A glycine marks the helical face of the antibiotic biosynthesis monooxygenase from Flavobacteriaceae that is the target here. Lacking a side chain, it leaves room among its hydrophobic neighbours, with charged residues nearby. All structures and binding effects described here are inferred by computation, not observed in experiments.

Target sequence: MKHVFVPYKVKPDAVETVKVIIGKFISEIKKNEPGTLFYRSFQEEDNPTSFVHIMAFSNEEAENLHKQSGYCRGFTDVLYPLCTVMPKPVSYLEIN

Starting binder, a 93-residue miniprotein: QRSLSEIIRNAGSFLLSILGEEEDIEVLKELYEKYGGDAKKLAEEIEKYFKEKYEKKKDKKAKAFLNIVSSFKNKLELLREIIKEIVELYEER

Predicted structure:
């Protein structure tokens, strides 16, 4: 199981736009990615331009399918021009 | 390392899914037919349409599309190709 956190920040005038495109992106993940065990997007409560996506993949193959999908690449191509701090994926090990 | 064709195809497909409304896609088609020879003018007319739609209807998708188009201000030729791709994908229906 692979756990990934992706923090980023967006331009203030893009906050609502980013929420719209996140909604479409998550719907594509739910339709197409049984190997993505969960995918959740959060906006920081006191810093509305700061976002984090939290996800888990069953294995490396599931993660690669997610990253290589057309809708993921389309989402990042649209998101990145709106960012003030670029998304930086960080992998984590779960502590039990 | 991605080709320009891949960017156009993937961004176009994603943006088409954001729009969803046939009316907006028909307007993009009309604007592309009238102004597609001038990437700056095409972008200006698209921004005008979605700005007016947001101001009249408070349509969040119209505002999102407007902001995304405006974010390509230094890549207007790429934007024109993305708009062309959106129209072509719609017409394949």

From the binder's first helix, Phe14 lies against that glycine, Gly74, and the target's Ile21, Lys24, Phe25, Phe75 and Val78. Binder Arg2 and Glu6 form salt bridges with target Asp77 and Arg73, respectively, while the fourth helix gathers Ala64, Asn67 and Ile68 around target Thr17. Each mutant is made from, and compared with, the best binder so far, called the parent.

## Mutant 1

With K29R, S71F and K75Y, the binder is predicted to bind much more weakly, and the parent stays. Ser71, on the fourth helix, only grazes target Pro81 and Leu82, whereas phenylalanine reaches target Lys11, Asp13, Ala14 and Leu82. The other substituted positions make no lasting contact. The added packing does not explain the loss.

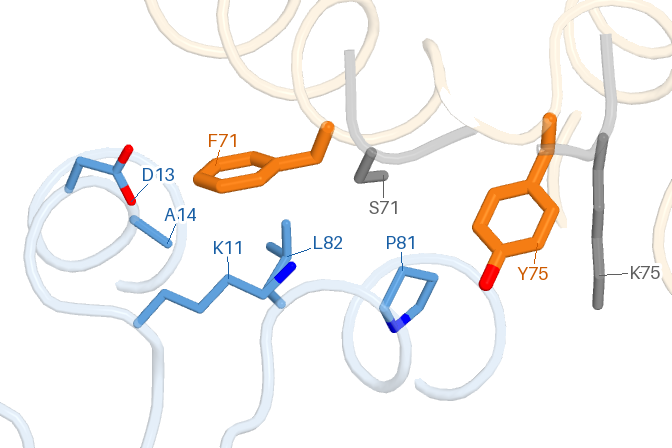
S71F and K75Y, with old side chains in gray, new ones in orange, and target Lys11, Asp13, Ala14, Pro81 and Leu82 in blue. The close-ups each come from a single predicted structure, whose polar contacts are dashed; the text follows the consensus of the predictions, so the two can differ.

## Mutant 2

S17D, K57E and K63M make the modelled interaction stronger, and all three are carried forward. On the first helix, Ser17's backbone hydrogen bond to target Lys24 gives way to a salt bridge from aspartate, despite the target's Glu28 nearby. Met63 rests on target Glu16 and Thr17, where lysine only brushed the threonine. Either change could help; position 57 stays off the interface.

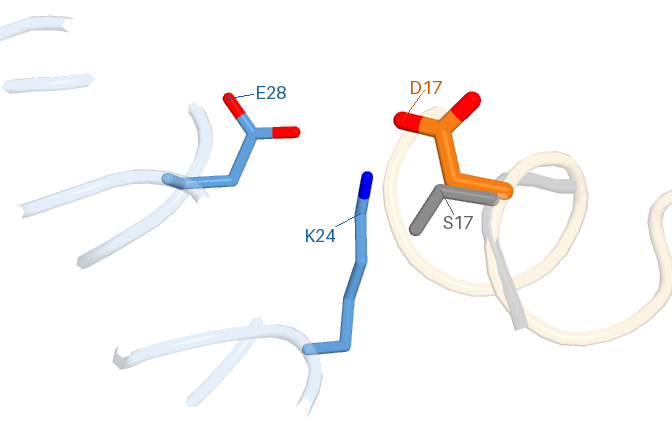
S17D with target Lys24 and Glu28.

## Mutant 3

The mutant carrying D17W and S71A is predicted to bind far more weakly and is dropped. Trp17 lies against target Lys24 and Glu28, with a backbone hydrogen bond to the lysine but no salt bridge. Ala71 settles on target Pro81. A bulky ring may suit this charged edge poorly, though neither substitution is tested alone.

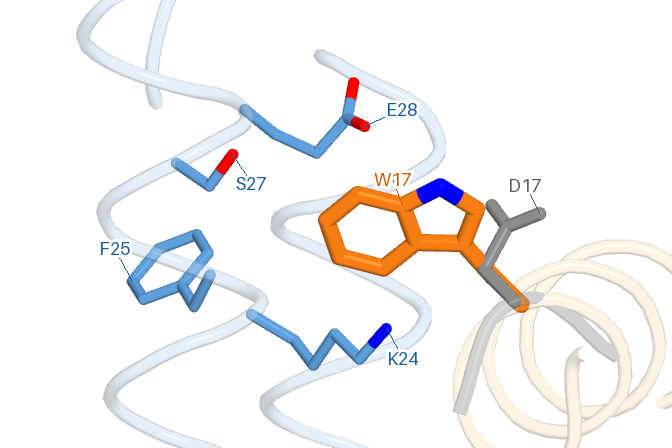
D17W with target Lys24, Phe25, Ser27 and Glu28.

## Mutant 4

After I7H and F72R, the modelled interaction gets weaker, so the parent stands. Ile7 and Phe72 both skim target Asp77; His7 now hydrogen-bonds to that residue, and Arg72 to its backbone. Polar groups must shed water to form such bonds, a cost that may go unrepaid here.

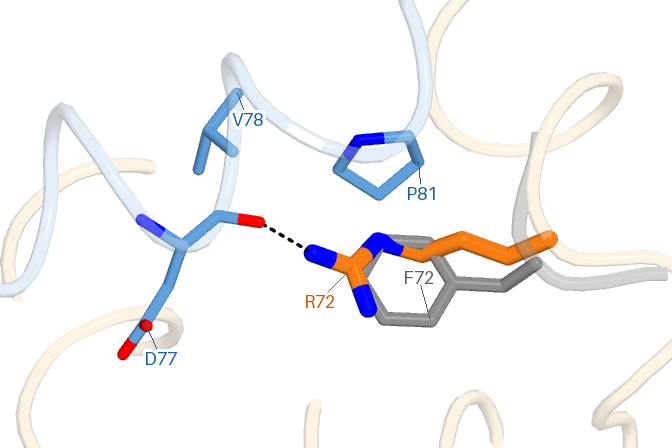
F72R with target Asp77, Val78 and Pro81.

## Mutant 5

A43Q and D59S leave predicted binding about the same and are not kept. Position 43, in the binder's third helix, and position 59, in a loop, have no persistent contact with the target before or after.

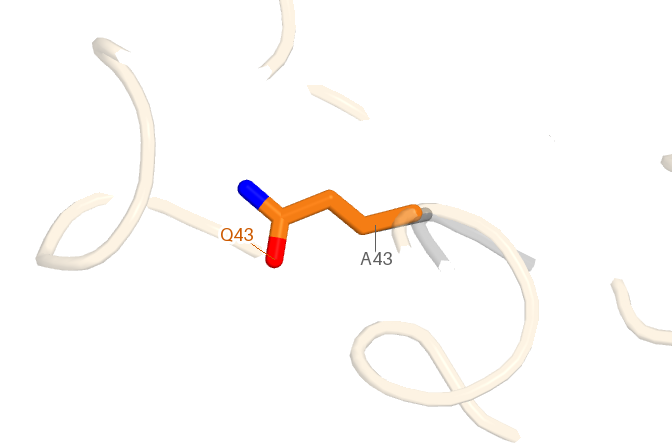
A43Q, with no target residue near enough to draw.

## Mutant 6

Combining E6I, I18V and M63E makes the modelled interaction much weaker, and the parent remains. Ile6 forfeits the salt bridge to target Arg73. The shorter Val18 still meets target Lys24 but no longer Ile21. Glu63 loses methionine's packing on target Glu16, perhaps through charge repulsion. Any of these losses could contribute.

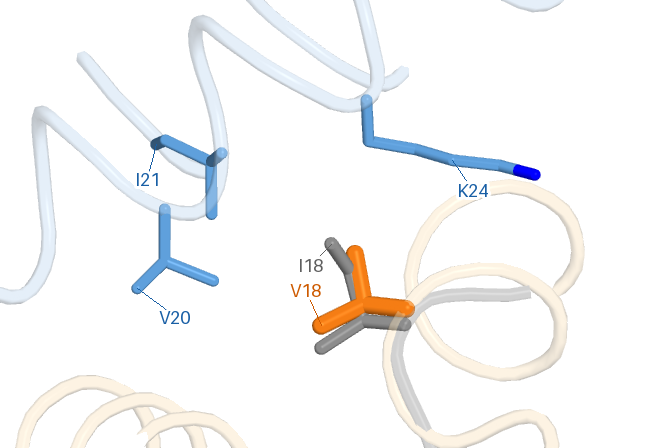
I18V with target Val20, Ile21 and Lys24.

## Mutant 7

A binder with A11V, A64S and S71Q is predicted to bind more weakly and is set aside. Val11 leans on target Asp77, Gln71 hydrogen-bonds to target Lys11, and Ser64 keeps alanine's contacts with target Thr17 and Val20. However, binder Phe14, Leu15 and Met63 lose target Phe25, Val78 and Thr17, respectively, suggesting that local gains disturb the wider fit.

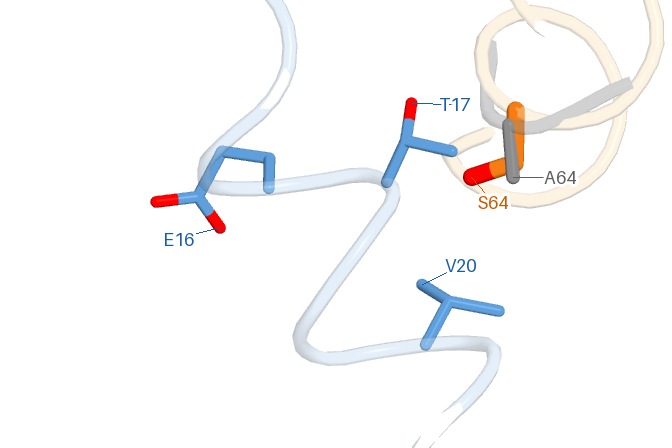
A64S with target Glu16, Thr17 and Val20.

## Mutant 8

With A64I and I68Q, the modelled interaction becomes far weaker, and neither is retained. Ile68 sits against target Thr17 and Val78, but glutamine only grazes the target's Val78 and Leu82. Ile64 keeps alanine's partners, while binder Met63 and Asn67 lose their packing on target Thr17. Crowding at 64 and polarity at 68 are both plausible causes.

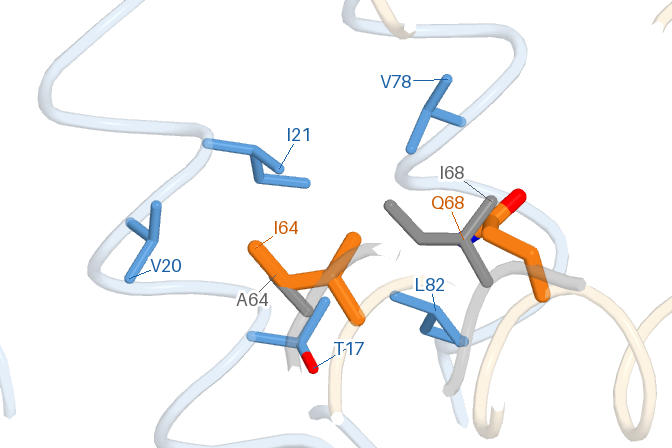
I68Q and A64I with target Thr17, Val20, Ile21, Val78 and Leu82.

## Mutant 9

The mutant carrying L16F and N67T is predicted to bind more tightly and becomes the parent. Thr67 gives up asparagine's hydrogen bond to the backbone of target Asp13, keeps the one to target Thr17, and adds packing on target Ala14. Its hydroxyl and methyl groups may suit this partly polar spot. Phe16 makes no stable contact, though an indirect effect is possible, and binder Phe14 loses touch with target Phe25.

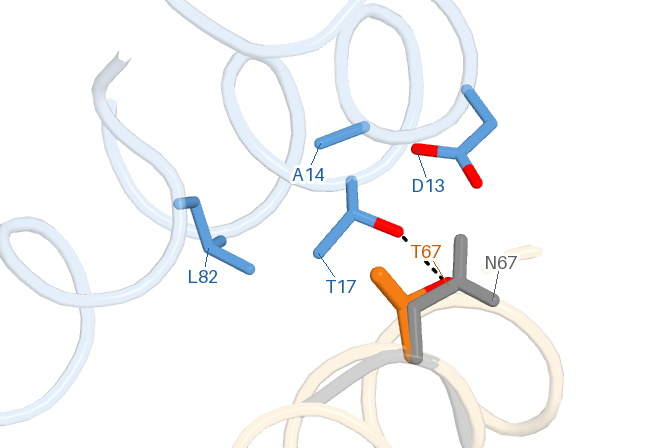
N67T with target Asp13, Ala14, Thr17 and Leu82.

## Mutant 10

R2E, N10K and F14M give a binder predicted to bind much more weakly, and the parent stays. The mutant cannot be placed reliably on the target, so only the old contacts offer clues. It removes the arginine paired with target Asp77, puts a positive charge where Asn10 met target Gly70 and Arg73, and loses the central aromatic ring.

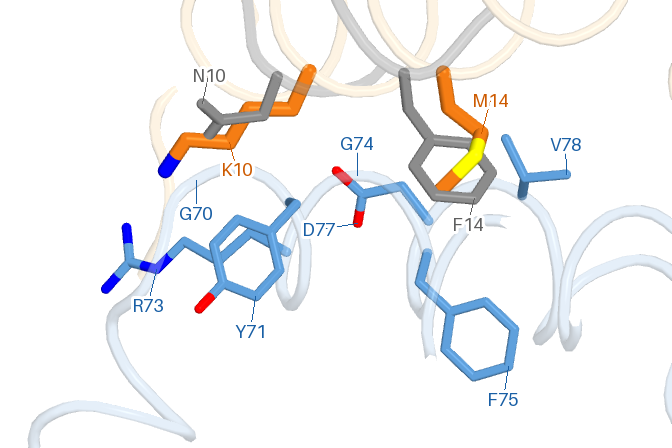
F14M and N10K with target Gly70, Tyr71, Arg73, Gly74, Phe75, Asp77 and Val78.

## Mutant 11

Under I18L and I68V, the modelled interaction is essentially unchanged, and the parent is kept. Leu18 sits more loosely against target Ile21 and Lys24, and Val68 holds target Val78 but not Thr17. Binder Phe14 regains target Phe25, perhaps compensating. The salt bridge from binder Asp17 to target Lys24 also disappears, so it seems dispensable in this setting.

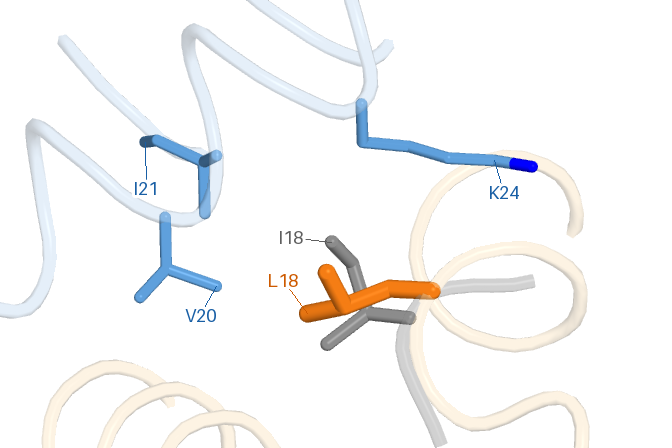
I18L with target Val20, Ile21 and Lys24.

## Mutant 12

With K60R and M63L, the mutant is predicted to bind about as tightly as the parent, which stays. Arg60 rests on target Val20, which lysine hardly reached, while Leu63 loosens methionine's contact with target Glu16. These fourth-helix changes may cancel, or both may matter little.

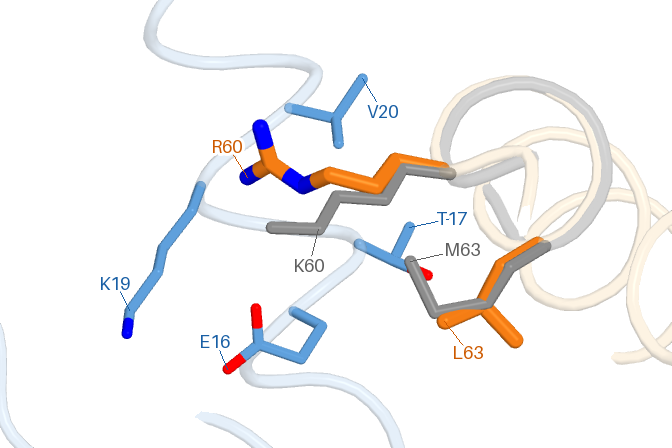
M63L and K60R with target Glu16, Thr17, Lys19 and Val20.

## Mutant 13

I7T and A64W make the modelled interaction far weaker and are discarded. Thr7 retains little of isoleucine's packing on target Asp77. Trp64 still meets target Thr17 and Val20, but binder Met63 leaves target Glu16 and binder Ser71 gains target Pro81. A large ring in an alanine's space may shift the fourth helix.

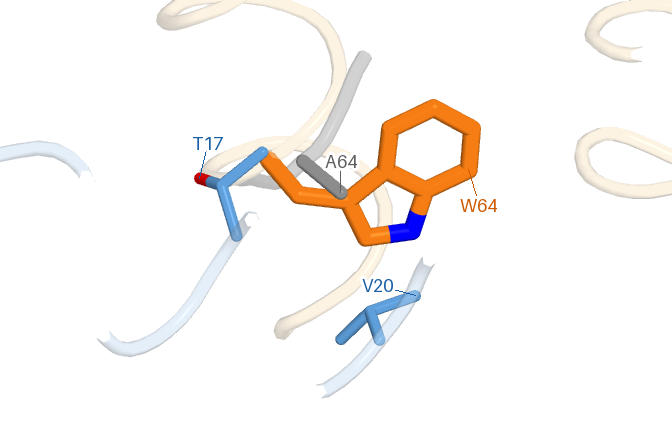
A64W with target Thr17 and Val20.

## Mutant 14

A binder bearing R2I, F14L and K60F is predicted to bind far more weakly and is not pursued. No dependable arrangement of the complex emerges, leaving the new contacts unknown. As in mutant 10, binder Arg2 and Phe14 are replaced together, which suggests that at least one is important without showing which.

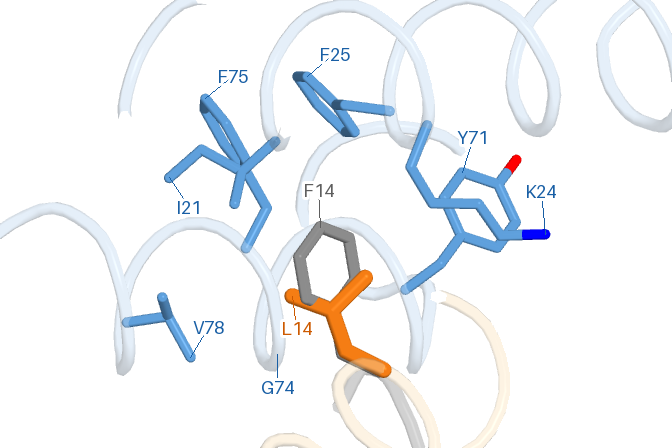
F14L, laid onto the parent's pose, with target Ile21, Lys24, Phe25, Tyr71, Gly74, Phe75 and Val78.

## Mutant 15

Following M63K and T67S, the modelled interaction gets weaker, and the parent remains. Ser67 preserves the hydrogen bond to target Thr17 but, without threonine's methyl group, loses target Ala14. Lys63 gives up the packing on target Glu16. Reduced nonpolar contact at either position could account for the result.

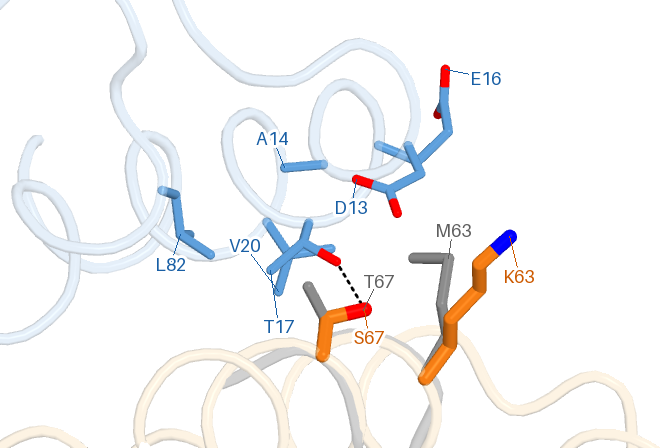
T67S and M63K with target Asp13, Ala14, Glu16, Thr17, Val20 and Leu82.

## Mutant 16

The mutant with I18F and I68N is predicted to bind much more weakly and is dropped. Phe18 adds target Val20 to isoleucine's contacts, whereas Asn68 only skims the target's Thr17, Ile21, Val78 and Leu82. The parallel with mutant 8 points to polarity at 68, although the bulk of Phe18 may also count.

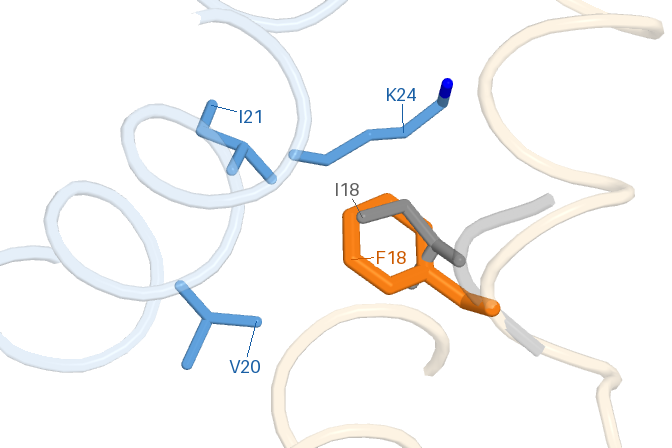
I18F with target Val20, Ile21 and Lys24.

## The resulting binder

The best design is mutant 9, which carries L16F, S17D, K57E, K63M and N67T. Its interface is modelled with confidence, and it is predicted to bind much more tightly than the starting binder.

Final sequence: QRSLSEIIRNAGSFLFDILGEEEDIEVLKELYEKYGGDAKKLAEEIEKYFKEKYEKEKDKKAMAFLTIVSSFKNKLELLREIIKEIVELYEER

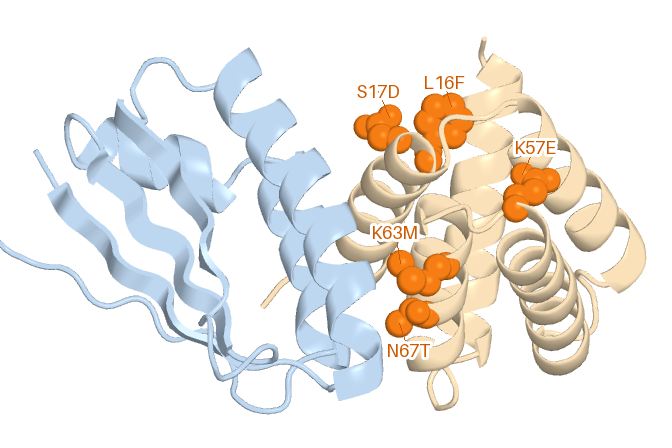
The whole final complex, with the target in pale blue, the binder in pale orange, and side chains that differ from the start as orange spheres.

The predictions favor a hydrophobic centre bordered by complementary charges, though every preference is inferred from grouped substitutions. On the binder's first helix, that means phenylalanine at 14 over target Gly74, Ile21 and Phe75, with leucine at 15 and isoleucine or leucine at 18. At the border, binder Arg2, Glu6 and Asp17 pair with target Asp77, Arg73 and Lys24, respectively.

On the fourth helix, they favor methionine or leucine at 63, a small alanine at 64, threonine at 67 to hydrogen-bond with target Thr17 and touch target Ala14, and isoleucine or valine at 68 against target Val78. They argue against bulk at 17 or 64, polar side chains at 68, and replacing Arg2 and Phe14 together. Extra contacts from substitutions at 71 or 72 appear only in mutants predicted to bind more weakly.